Design review of a minibinder against an NmrA-like protein

The starting design was a 69-residue minibinder that laid one strand alongside the N-terminal strand of its target and set two helices against the helical surface on either side. The target was an NmrA-like domain-containing protein from Actinomycetes, possibly just one domain of it. All structures and outcomes here were computed, and none has experimental support.

Target sequence: MVFQSSVGAEKRHGAGEIDGLAATEVALDRLGIAVTHLRCGFFFTNLLFEAESIAAGLLRTVLPSDHPMSWVAPRDIAEVAAMTLLNSEWSGRRVQAVHGPADLTWAQVAAILADETGSDLRVERISDEEMAAQYRAAGMPPAMAEAVLEMSTGLRDGFIPEQPRSVVTTTPTSLRSWIRDELLPVL

Starting design: MAGKIFVFRNKKGNKYPLIVNGEVASDVIEALDKNKDKKGTDLDLVEDIEDDEDDDDFDVDDILDLLDS

The predicted pose of the binder on its target:
């Protein structure tokens, strides 16, 4: 079988919403069936929630603007999942990280967005408390706001993926091509 | 995010569960369809189950039941 997990599930705790995926990995491993866990990077499609921020020319993050992270297209995750299901040569428990073509900082993401939208776009680092307050103001329940925030804060300090970027973990869809094909049509 | 459970079956009757979020689900089915002729082992979708919307985790033991049918 194939399970869509996340980068950060290997931490097992203190990564907010990712902790549910970590618990699912552990539970599936106990079934005694062949399983591949796809530990995916941060989805490009999360930028759909930033449409208003992009229009306002300001992205906010709790991460340092020079902090690199794994980004990936959901369609590339789907291709890896399909190819894993069709491959009969593997067995037992496997982990397959799924990274996009480059690790990107929020500063780099903002620069690419600015180029493609033809607008000025800045990145502001805000406090954890300010970000949690913004999530709640957007209608997110307090417990959910804390869990979503912890996905960033739980991986911000010294976390290294078990499977880093390599030829076997890298997928082809760039952020720039995804912005052109998927984001610009809905802005 | 709601997860979706899919069960595929090959021509021999072997079952292959997939658990993905809703964003990825249709793209997996499309990618499987594109690759059917390349391996000579087609995977057909035989079951789909959405996760519970109440934020409760699905019971992973249900995977064993899906495999035993």
């Amino acid at each position: 079988m194939v399970f869509q997990s996340s980068v950060g599930a290997e931490k097992r705790h203190g990564a907010g919403e990712i902790d549910g995926l970590a618990a699912t990995e552990v539970a599936l491993d106990r079934l005694g069936i062949a399983v591949t866990h796809l530990r995916c990077g941060f989805f490009f499609t999360n930028l759909l929630f930033e449409a208003e921020s992009i229009a306002a020319g300001l992205l906010r993050t709790v991460l340092p603007s020079d902090h690199p992270m794994s980004w990936v297209a959901p369609r590339d995750i789907a291709e890896v999942a399909a190819m894993t299901l069709l491959n009969s040569e593997w067995s037992g428990r496997r982990v397959q990280a799924v990274h996009g073509p480059a690790d990107l900082t929020w500063a780099q993401v903002a620069a690419i967005l600015a180029d493609e939208t033809g607008s000025d776009l800045r990145v502001e680092r805000i406090s954890d408390e300010e970000m949690a307050a913004q999530y709640r103001a957007a209608g997110m329940p307090p417990a959910m706001a804390e869990a979503v925030l912890e996905m960033s804060t739980g991986l911000r300090d010294g976390f290294i993926p078990e499977q880093p970027r390599s030829v076997v973990t890298t997928t082809p869809t760039s952020l720039r091509s995804w912005i052109r094909d998927e984001l610009l049509p809905v802005l | 995010m709601a997860g979706k459970i899919f069960v595929f079956r090959n021509k021999k009757g072997n079952k292959y569960p997939l658990i993905v979020n809703g964003e990825v689900a249709s793209d997996v089915i499309e990618a499987l369809d594109k690759n059917k002729d390349k391996k000579g082992t087609d995977l057909d979708l035989v079951e789909d189950i959405e996760d519970d919307e109440d934020d409760d985790d699905f019971d992973v033991d249900d995977i064993l039941d899906l495999l035993d049918s």

The binder's second strand, P17 to N21, formed backbone hydrogen bonds with target V2 and Q4. Its first helix ran from target F43 and T45, which E23 touched, along target R75 to L86. Its second helix rested V60, I63, L64 and L67 on the target's A27 to I33 stretch. Each trial was compared with the baseline, the best design up to that point. Mutated positions always refer to the binder.

Trial 1. The mutations were I to L at position 19, V to L at position 28, F to K at position 58 and I to M at position 63. I19 had paired with target V2 and Q4 while packing against target M1, F3 and L28. V28 had touched target A78, I63 had touched target L31, and F58 had no consistent contact. The result was a far worse predicted binder. No reliable pose emerged, so there were no new contacts to read. Reshaping three interface side chains at once may have spoiled the fit, but no one mutation could be blamed.

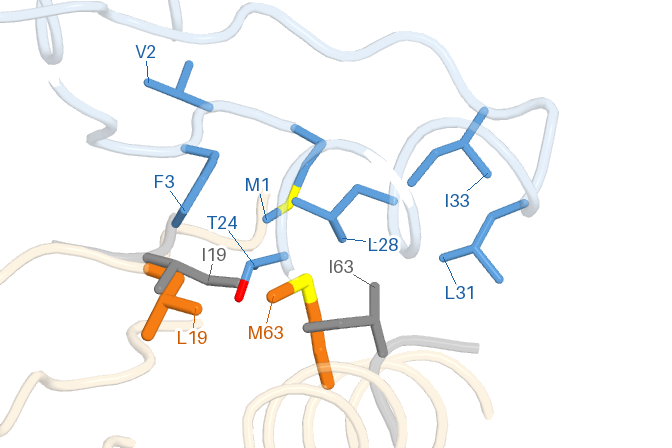
I to L at position 19 and I to M at position 63 near target M1, F3, L28 and L31, with old side chains gray, new ones orange and target residues blue. Here and below, any dashes link polar atoms that lie close in one sampled model; some don't hold up in repeat predictions, and the text doesn't count them.

Trial 2. The mutation was V to D at position 28, where the valine had rested on target A78. Following it, the target was predicted to be bound far worse than by the baseline. The complex could not be modelled with confidence. Aspartate probably put a charge against a nonpolar methyl group, close to acidic target E79, where it would lose water without gaining a partner.

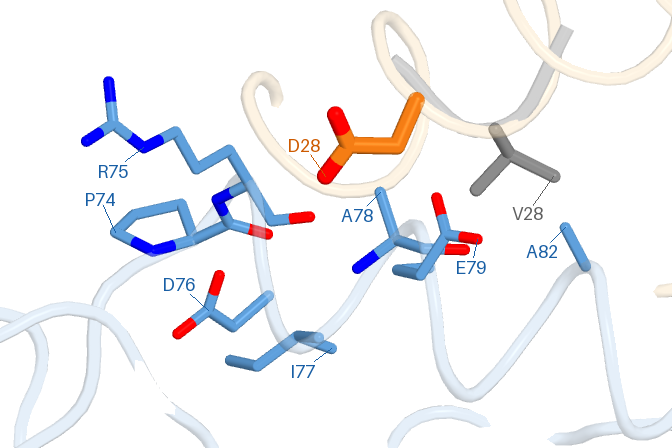
V to D at position 28, laid onto the earlier design's pose, near target R75, A78, E79 and A82.

Trial 3. The mutation was L to F at position 32, whose leucine had contacted target A82, L85 and L86. The change helped predicted binding and was carried forward. F32 settled on target L86, and binder L18, V24 and A31 gained contacts with target A81, P74 and A78, respectively. Binder I19 lost target L28, and binder V28 lost target A78. The broad ring may have suited the leucine-rich end of this target helix, although the mixed contact changes did not establish why.

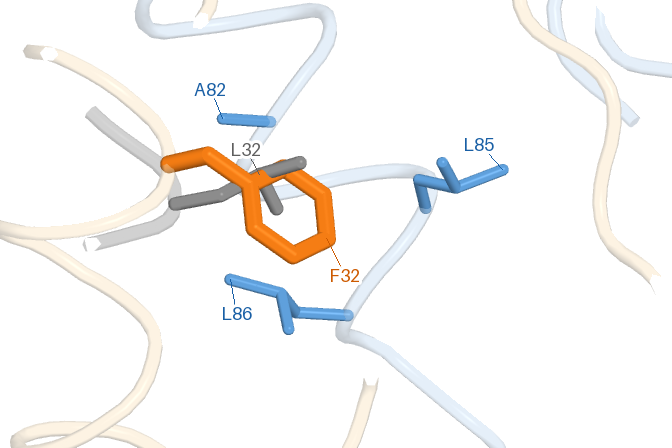
L to F at position 32 beside target A82, L85 and L86.

Trial 4. The mutations were G to Y at position 3 and T to S at position 41. G3 had made no lasting contact, while T41 had packed against target L86. Together they gave a better predicted binder, which became the baseline. Y3 lay against target F3, Q4 and L21 and hydrogen-bonded to the Q4 backbone, whereas S41 only grazed target L86. Adding a ring where there had been no side chain was the likelier source of the gain, but neither mutation was tested alone.

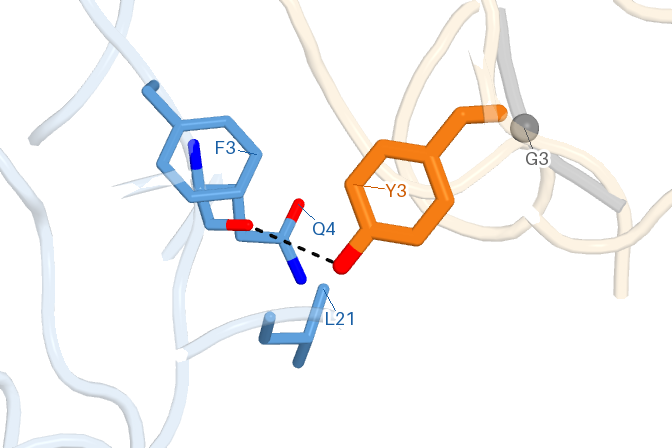
G to Y at position 3 beside target F3, Q4 and L21.

Trial 5. The mutation was N to Y at position 35, where the asparagine had touched target M83. With it, the target was expected to be bound about as well as by the baseline, which stayed in place. Y35 kept the M83 contact and added packing and a hydrogen bond with target E79. An exposed hydrogen bond largely replaces bonds to water, which may explain why it brought no clear benefit.

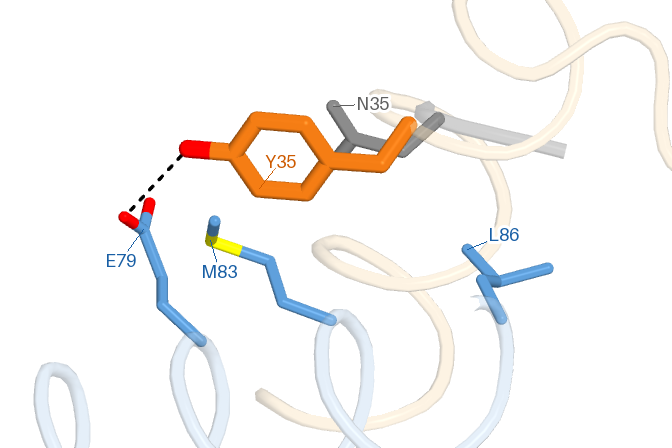
N to Y at position 35 beside target E79, M83 and L86.

Trial 6. The mutations were K to R at position 36, E to M at position 53, D to E at position 55 and D to G at position 57. K36 had brushed target L86 and D57 had brushed target G20, while E53 and D55 had no regular partner. The set helped modelled binding, and all four were kept. M53 packed against target F3, G20, L21 and T24, and the backbone of binder F58 gained a hydrogen bond to target T24. R36, E55 and G57 made only glancing contacts. Methionine plausibly covered a largely nonpolar patch that glutamate could not, and removing acids near target E17 and D19 may also have helped.

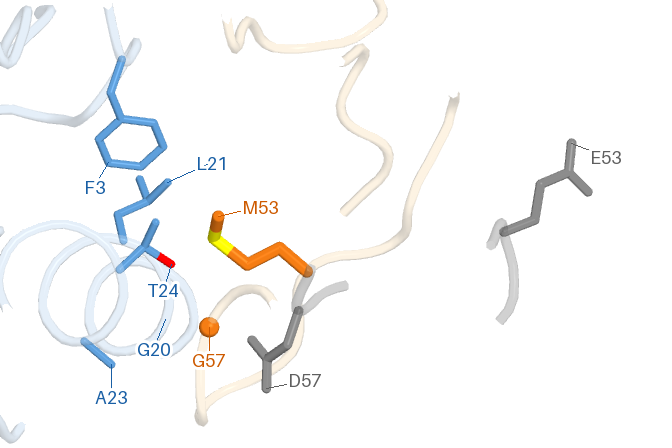
E to M at position 53 and D to G at position 57, with the old binder laid onto the new pose, near target F3, G20, L21 and T24.

Trial 7. The mutations were L to F at position 18 and V to A at position 20, both in the pairing strand. L18 had touched target V2, A81 and L85, and V20 had touched target Q4. The pair made a far worse predicted binder. Both new residues kept the same partners, but binder F32 and L43 lost target L85. The larger ring may have crowded its neighbours off that leucine, or alanine, a poorer strand former than valine, may have weakened the strand.

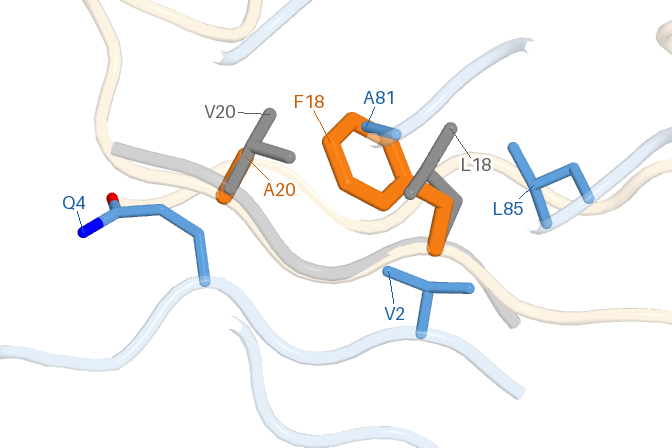
L to F at position 18 and V to A at position 20 near target V2, Q4, A81 and L85.

Trial 8. The mutations were D to S at positions 54 and 56. Both loop aspartates had skimmed target G20, and D56 also target A23. Afterwards the target was predicted to be bound about as well as by the baseline, and neither was kept. The serines remained marginal, though binder K34 formed a salt bridge with target E79. These loop positions were probably too peripheral for their charge to matter much.

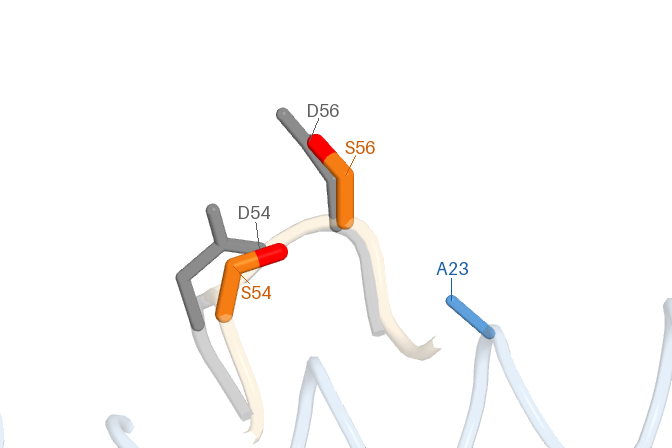
D to S at positions 54 and 56 near target A23.

Trial 9. The mutations were V to T at position 24 and R to S at position 36. V24 had packed against target P74 and I77, and R36 had just reached target L86. The change was roughly neutral for predicted binding and was not adopted. T24 hydrogen-bonded to target Q4 and touched target I77 and A78, while S36 rested on target L86. Threonine has nearly the shape of valine, and finding a partner for its hydroxyl probably offset the added polarity.

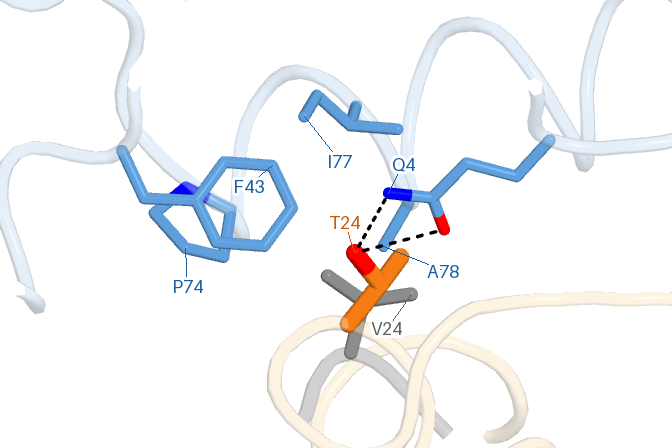
V to T at position 24 among target Q4, P74, I77 and A78.

Trial 10. The mutation was P to L at position 17, where the proline had touched target M1 and paired with the target V2 backbone. There was essentially no change in predicted binding, so proline stayed. L17 made the same contacts, suggesting that this position contributed mainly through its backbone.

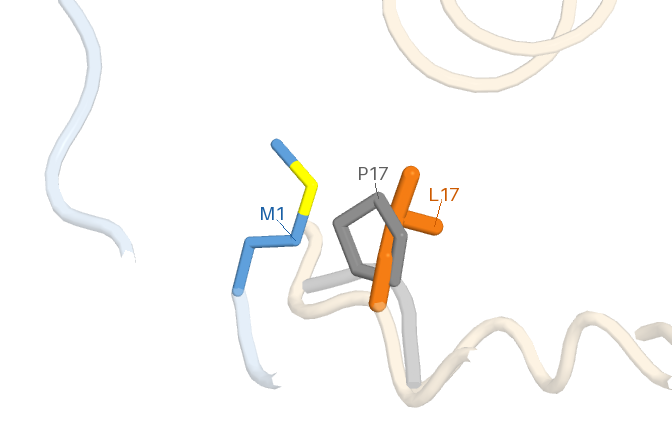
P to L at position 17 beside target M1.

Trial 11. The mutations were K to Y at position 4, V to E at position 24, V to I at position 60 and L to I at position 64. K4 had no stable contact, V24 had sat on target P74 and I77, V60 on target A27, and L64 on target L31. Following these, the target was predicted to be bound far worse than by the baseline. The binder took a different pose, with I60 on target A78, I64 faintly touching target R75 and A78, E24 grazing target M1, and Y4 still unengaged. A charge at the mostly nonpolar site of position 24 was a plausible cause, but the two isoleucines could also have disturbed the second helix.

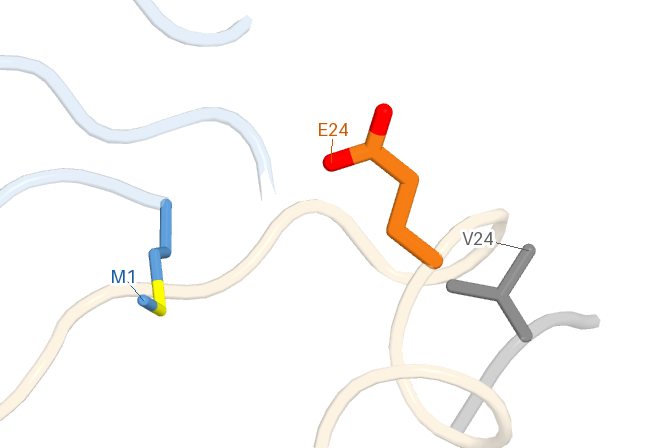
V to E at position 24, with the old binder laid onto the new pose, near target M1.

Trial 12. The mutations were F to T at position 32, N to F at position 35, L to I at position 43 and D to S at position 56. In the baseline, F32 had covered target L85 and L86, N35 had touched target M83, L43 had touched target L85, and D56 had skimmed target G20 and A23. The combination badly hurt predicted binding. T32 reached only target A82, I43 shifted to target L86, F35 spread over target E79, A82 and M83, and S56 lost contact. Since a ring at 35 and serine at 56 had been tolerated earlier, suspicion fell on positions 32 and 43, both of which had left target L85.

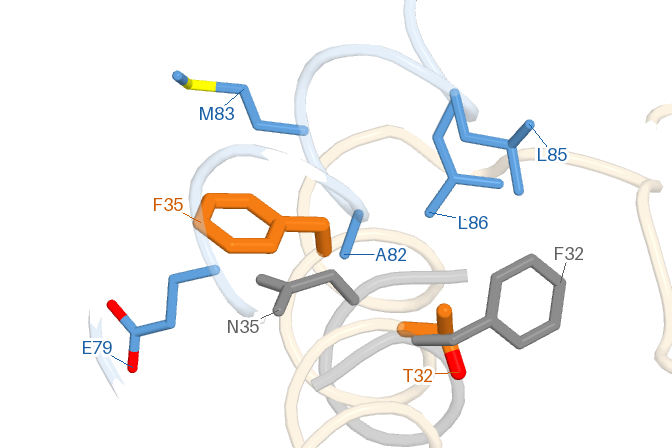
N to F at position 35 and F to T at position 32 along target E79, A82, M83, L85 and L86.

Trial 13. The mutation was D to M at position 27, where the aspartate had lain against target R75. It left predicted binding about unchanged and was set aside. M27 touched target P74 as well as R75. The extra nonpolar contact may have been balanced by the loss of a negative charge beside the arginine.

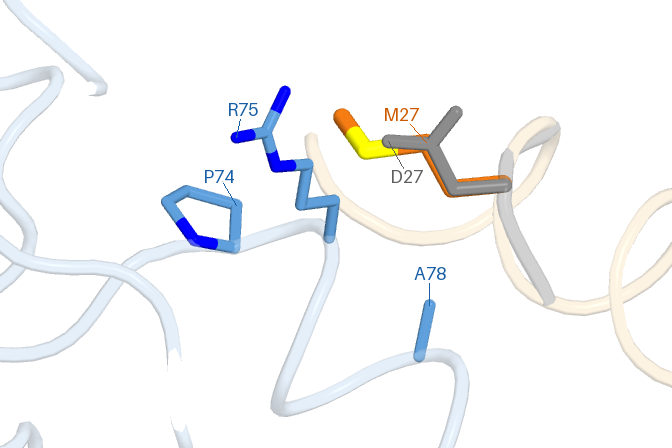
D to M at position 27 near target P74, R75 and A78.

Trial 14. The mutations were Y to F at position 3, F to W at position 8, N to Q at position 21 and L to F at position 67. Y3 had touched target L21 and bonded to the target Q4 backbone, F8 had touched target L85, N21 had engaged target Q4 and F43, and L67 had grazed target I33. The target was then expected to be bound about as well as by the baseline, which was retained. The phenylalanine at 3 kept target L21 without the hydrogen bond, and W8 kept target L85. Q21 added a bond to target Q4, F67 packed against target M1 and I33, and binder E23 lost target T45. The tyrosine hydroxyl thus seemed dispensable, unless the other gains masked its loss.

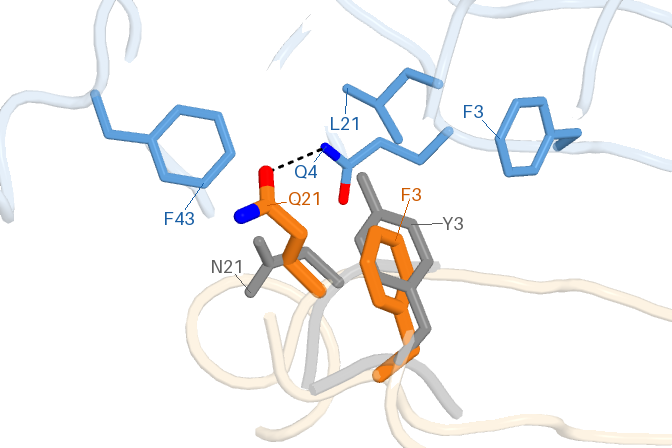
N to Q at position 21 and Y to F at position 3 near target F3, Q4, L21 and F43.

Trial 15. The mutations were M to K at position 1, E to D at position 30, M to Y at position 53 and G to W at position 57. Binder M1 had touched target E17, and E30 had no persistent contact. M53 had covered target F3, G20, L21 and T24, while G57 had lightly touched target G20, A23 and T24. The set hurt predicted binding. K1, D30 and Y53 held no lasting contacts, W57 occupied target G20 and L21, and the backbone bond from binder F58 to target T24 disappeared. The two bulky rings probably rearranged the loop, with tryptophan only partly replacing the methionine.

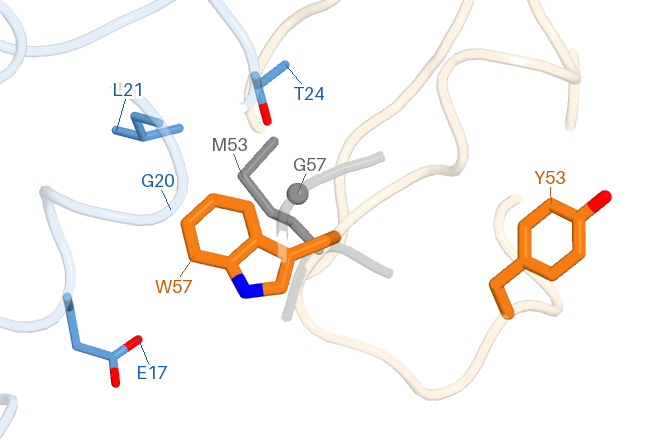
G to W at position 57 and M to Y at position 53, with the old binder laid onto the new pose, near target E17, G20, L21 and T24.

Trial 16. The mutations were E to L at position 23 and M to I at position 53. E23 had packed against target F43 and T45 and hydrogen-bonded to T45, and M53 had touched target F3, G20, L21 and T24. The result was no clear change in predicted binding, and the baseline stood. L23 kept only target F43, while I53 kept all its predecessor's partners except T24. Another aliphatic side chain could apparently serve at 53, and the T45 bond did not seem essential.

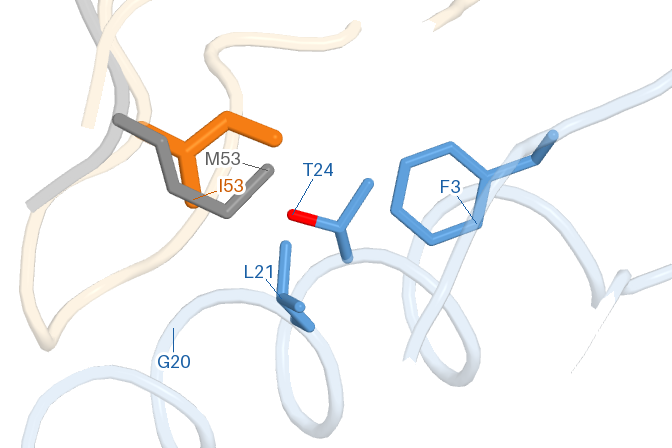
M to I at position 53 beside target F3, G20, L21 and T24.

Trial 17. The mutations were Y to K at position 3, Y to F at position 16, E to Q at position 23 and F to L at position 58. Y3 had engaged target Q4 and L21, Y16 had brushed target L85, and E23 had engaged target F43 and T45. F58 had packed against target F3 and T24, with its backbone bonded to T24. Following these, the target was predicted to be bound worse than by the baseline. K3 scarcely reached target Q4 and L21. F16 packed against target L85, Q23 bonded to target T45 and N46, and L58 kept target T24 but not F3. Losing the ring at position 3 was the likeliest cause, though it was not isolated.

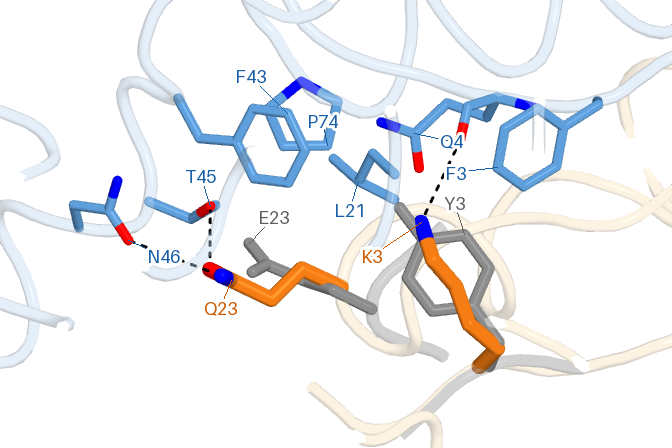
E to Q at position 23 and Y to K at position 3 near target F3, Q4, L21, F43, T45 and N46.

Trial 18. The mutation was F to I at position 58, where the phenylalanine had touched target F3 and T24 and made a backbone bond to T24. The change helped predicted binding and was kept. I58 held both interactions with target T24 and gave up F3. Meanwhile binder Y3 gained target F3, and binder I19 gained target M1 and L28. The smaller side chain may have let these neighbours settle closer. Leucine had made the same direct contacts in trial 17, but its companion mutations prevented a fair comparison.

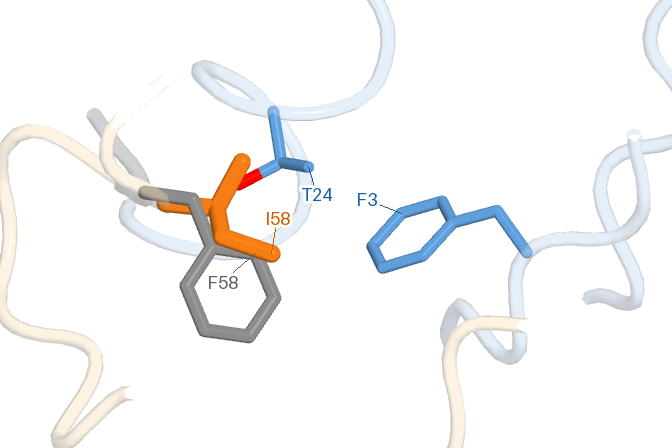
F to I at position 58 beside target F3 and T24.

The design from trial 18 was the best overall, with a confidently modelled interface and far better predicted binding than the start. It carried Y3, F32, R36, S41, M53, E55, G57 and I58.

Final design: MAYKIFVFRNKKGNKYPLIVNGEVASDVIEAFDKNRDKKGSDLDLVEDIEDDMDEDGIDVDDILDLLDS

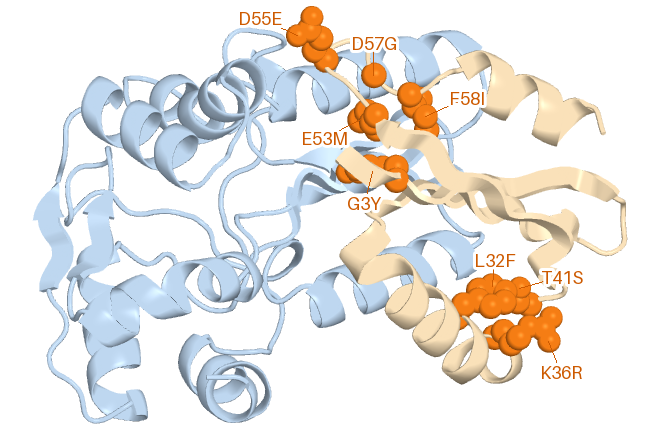
The whole final complex, with the target pale blue, the binder pale orange and the side chains that differ from the start as orange spheres.

The predictions favored a binder that paired its strand at positions 17 to 21 with target V2 and Q4, keeping L18, I19 and V20, and covered the nonpolar surface on both sides. Around target F3, L21 and T24, they favored an aromatic ring at position 3, methionine or isoleucine at 53, and isoleucine over phenylalanine at 58, with its backbone bonded to T24. V60 and L64 covered target A27 and L31. On the other side, they favored small uncharged residues at 24 and 28, facing target P74 and A78, and phenylalanine at 32 on target L85 and L86, supported by F8 and L43. Only the gains at 32 and 58 came from single mutations.

Positions 17, 23, 27, 35, 54 and 56 tolerated substitution, and extra polar contacts at the rim brought no clear predicted gain. The clearest thing to avoid was an acid at 28. On the weaker evidence of combined mutations, the predictions also disfavored an acid at 24, lysine at 3, bulky rings at 53 and 57 together, and changes that pulled positions 32 and 43 off target L85.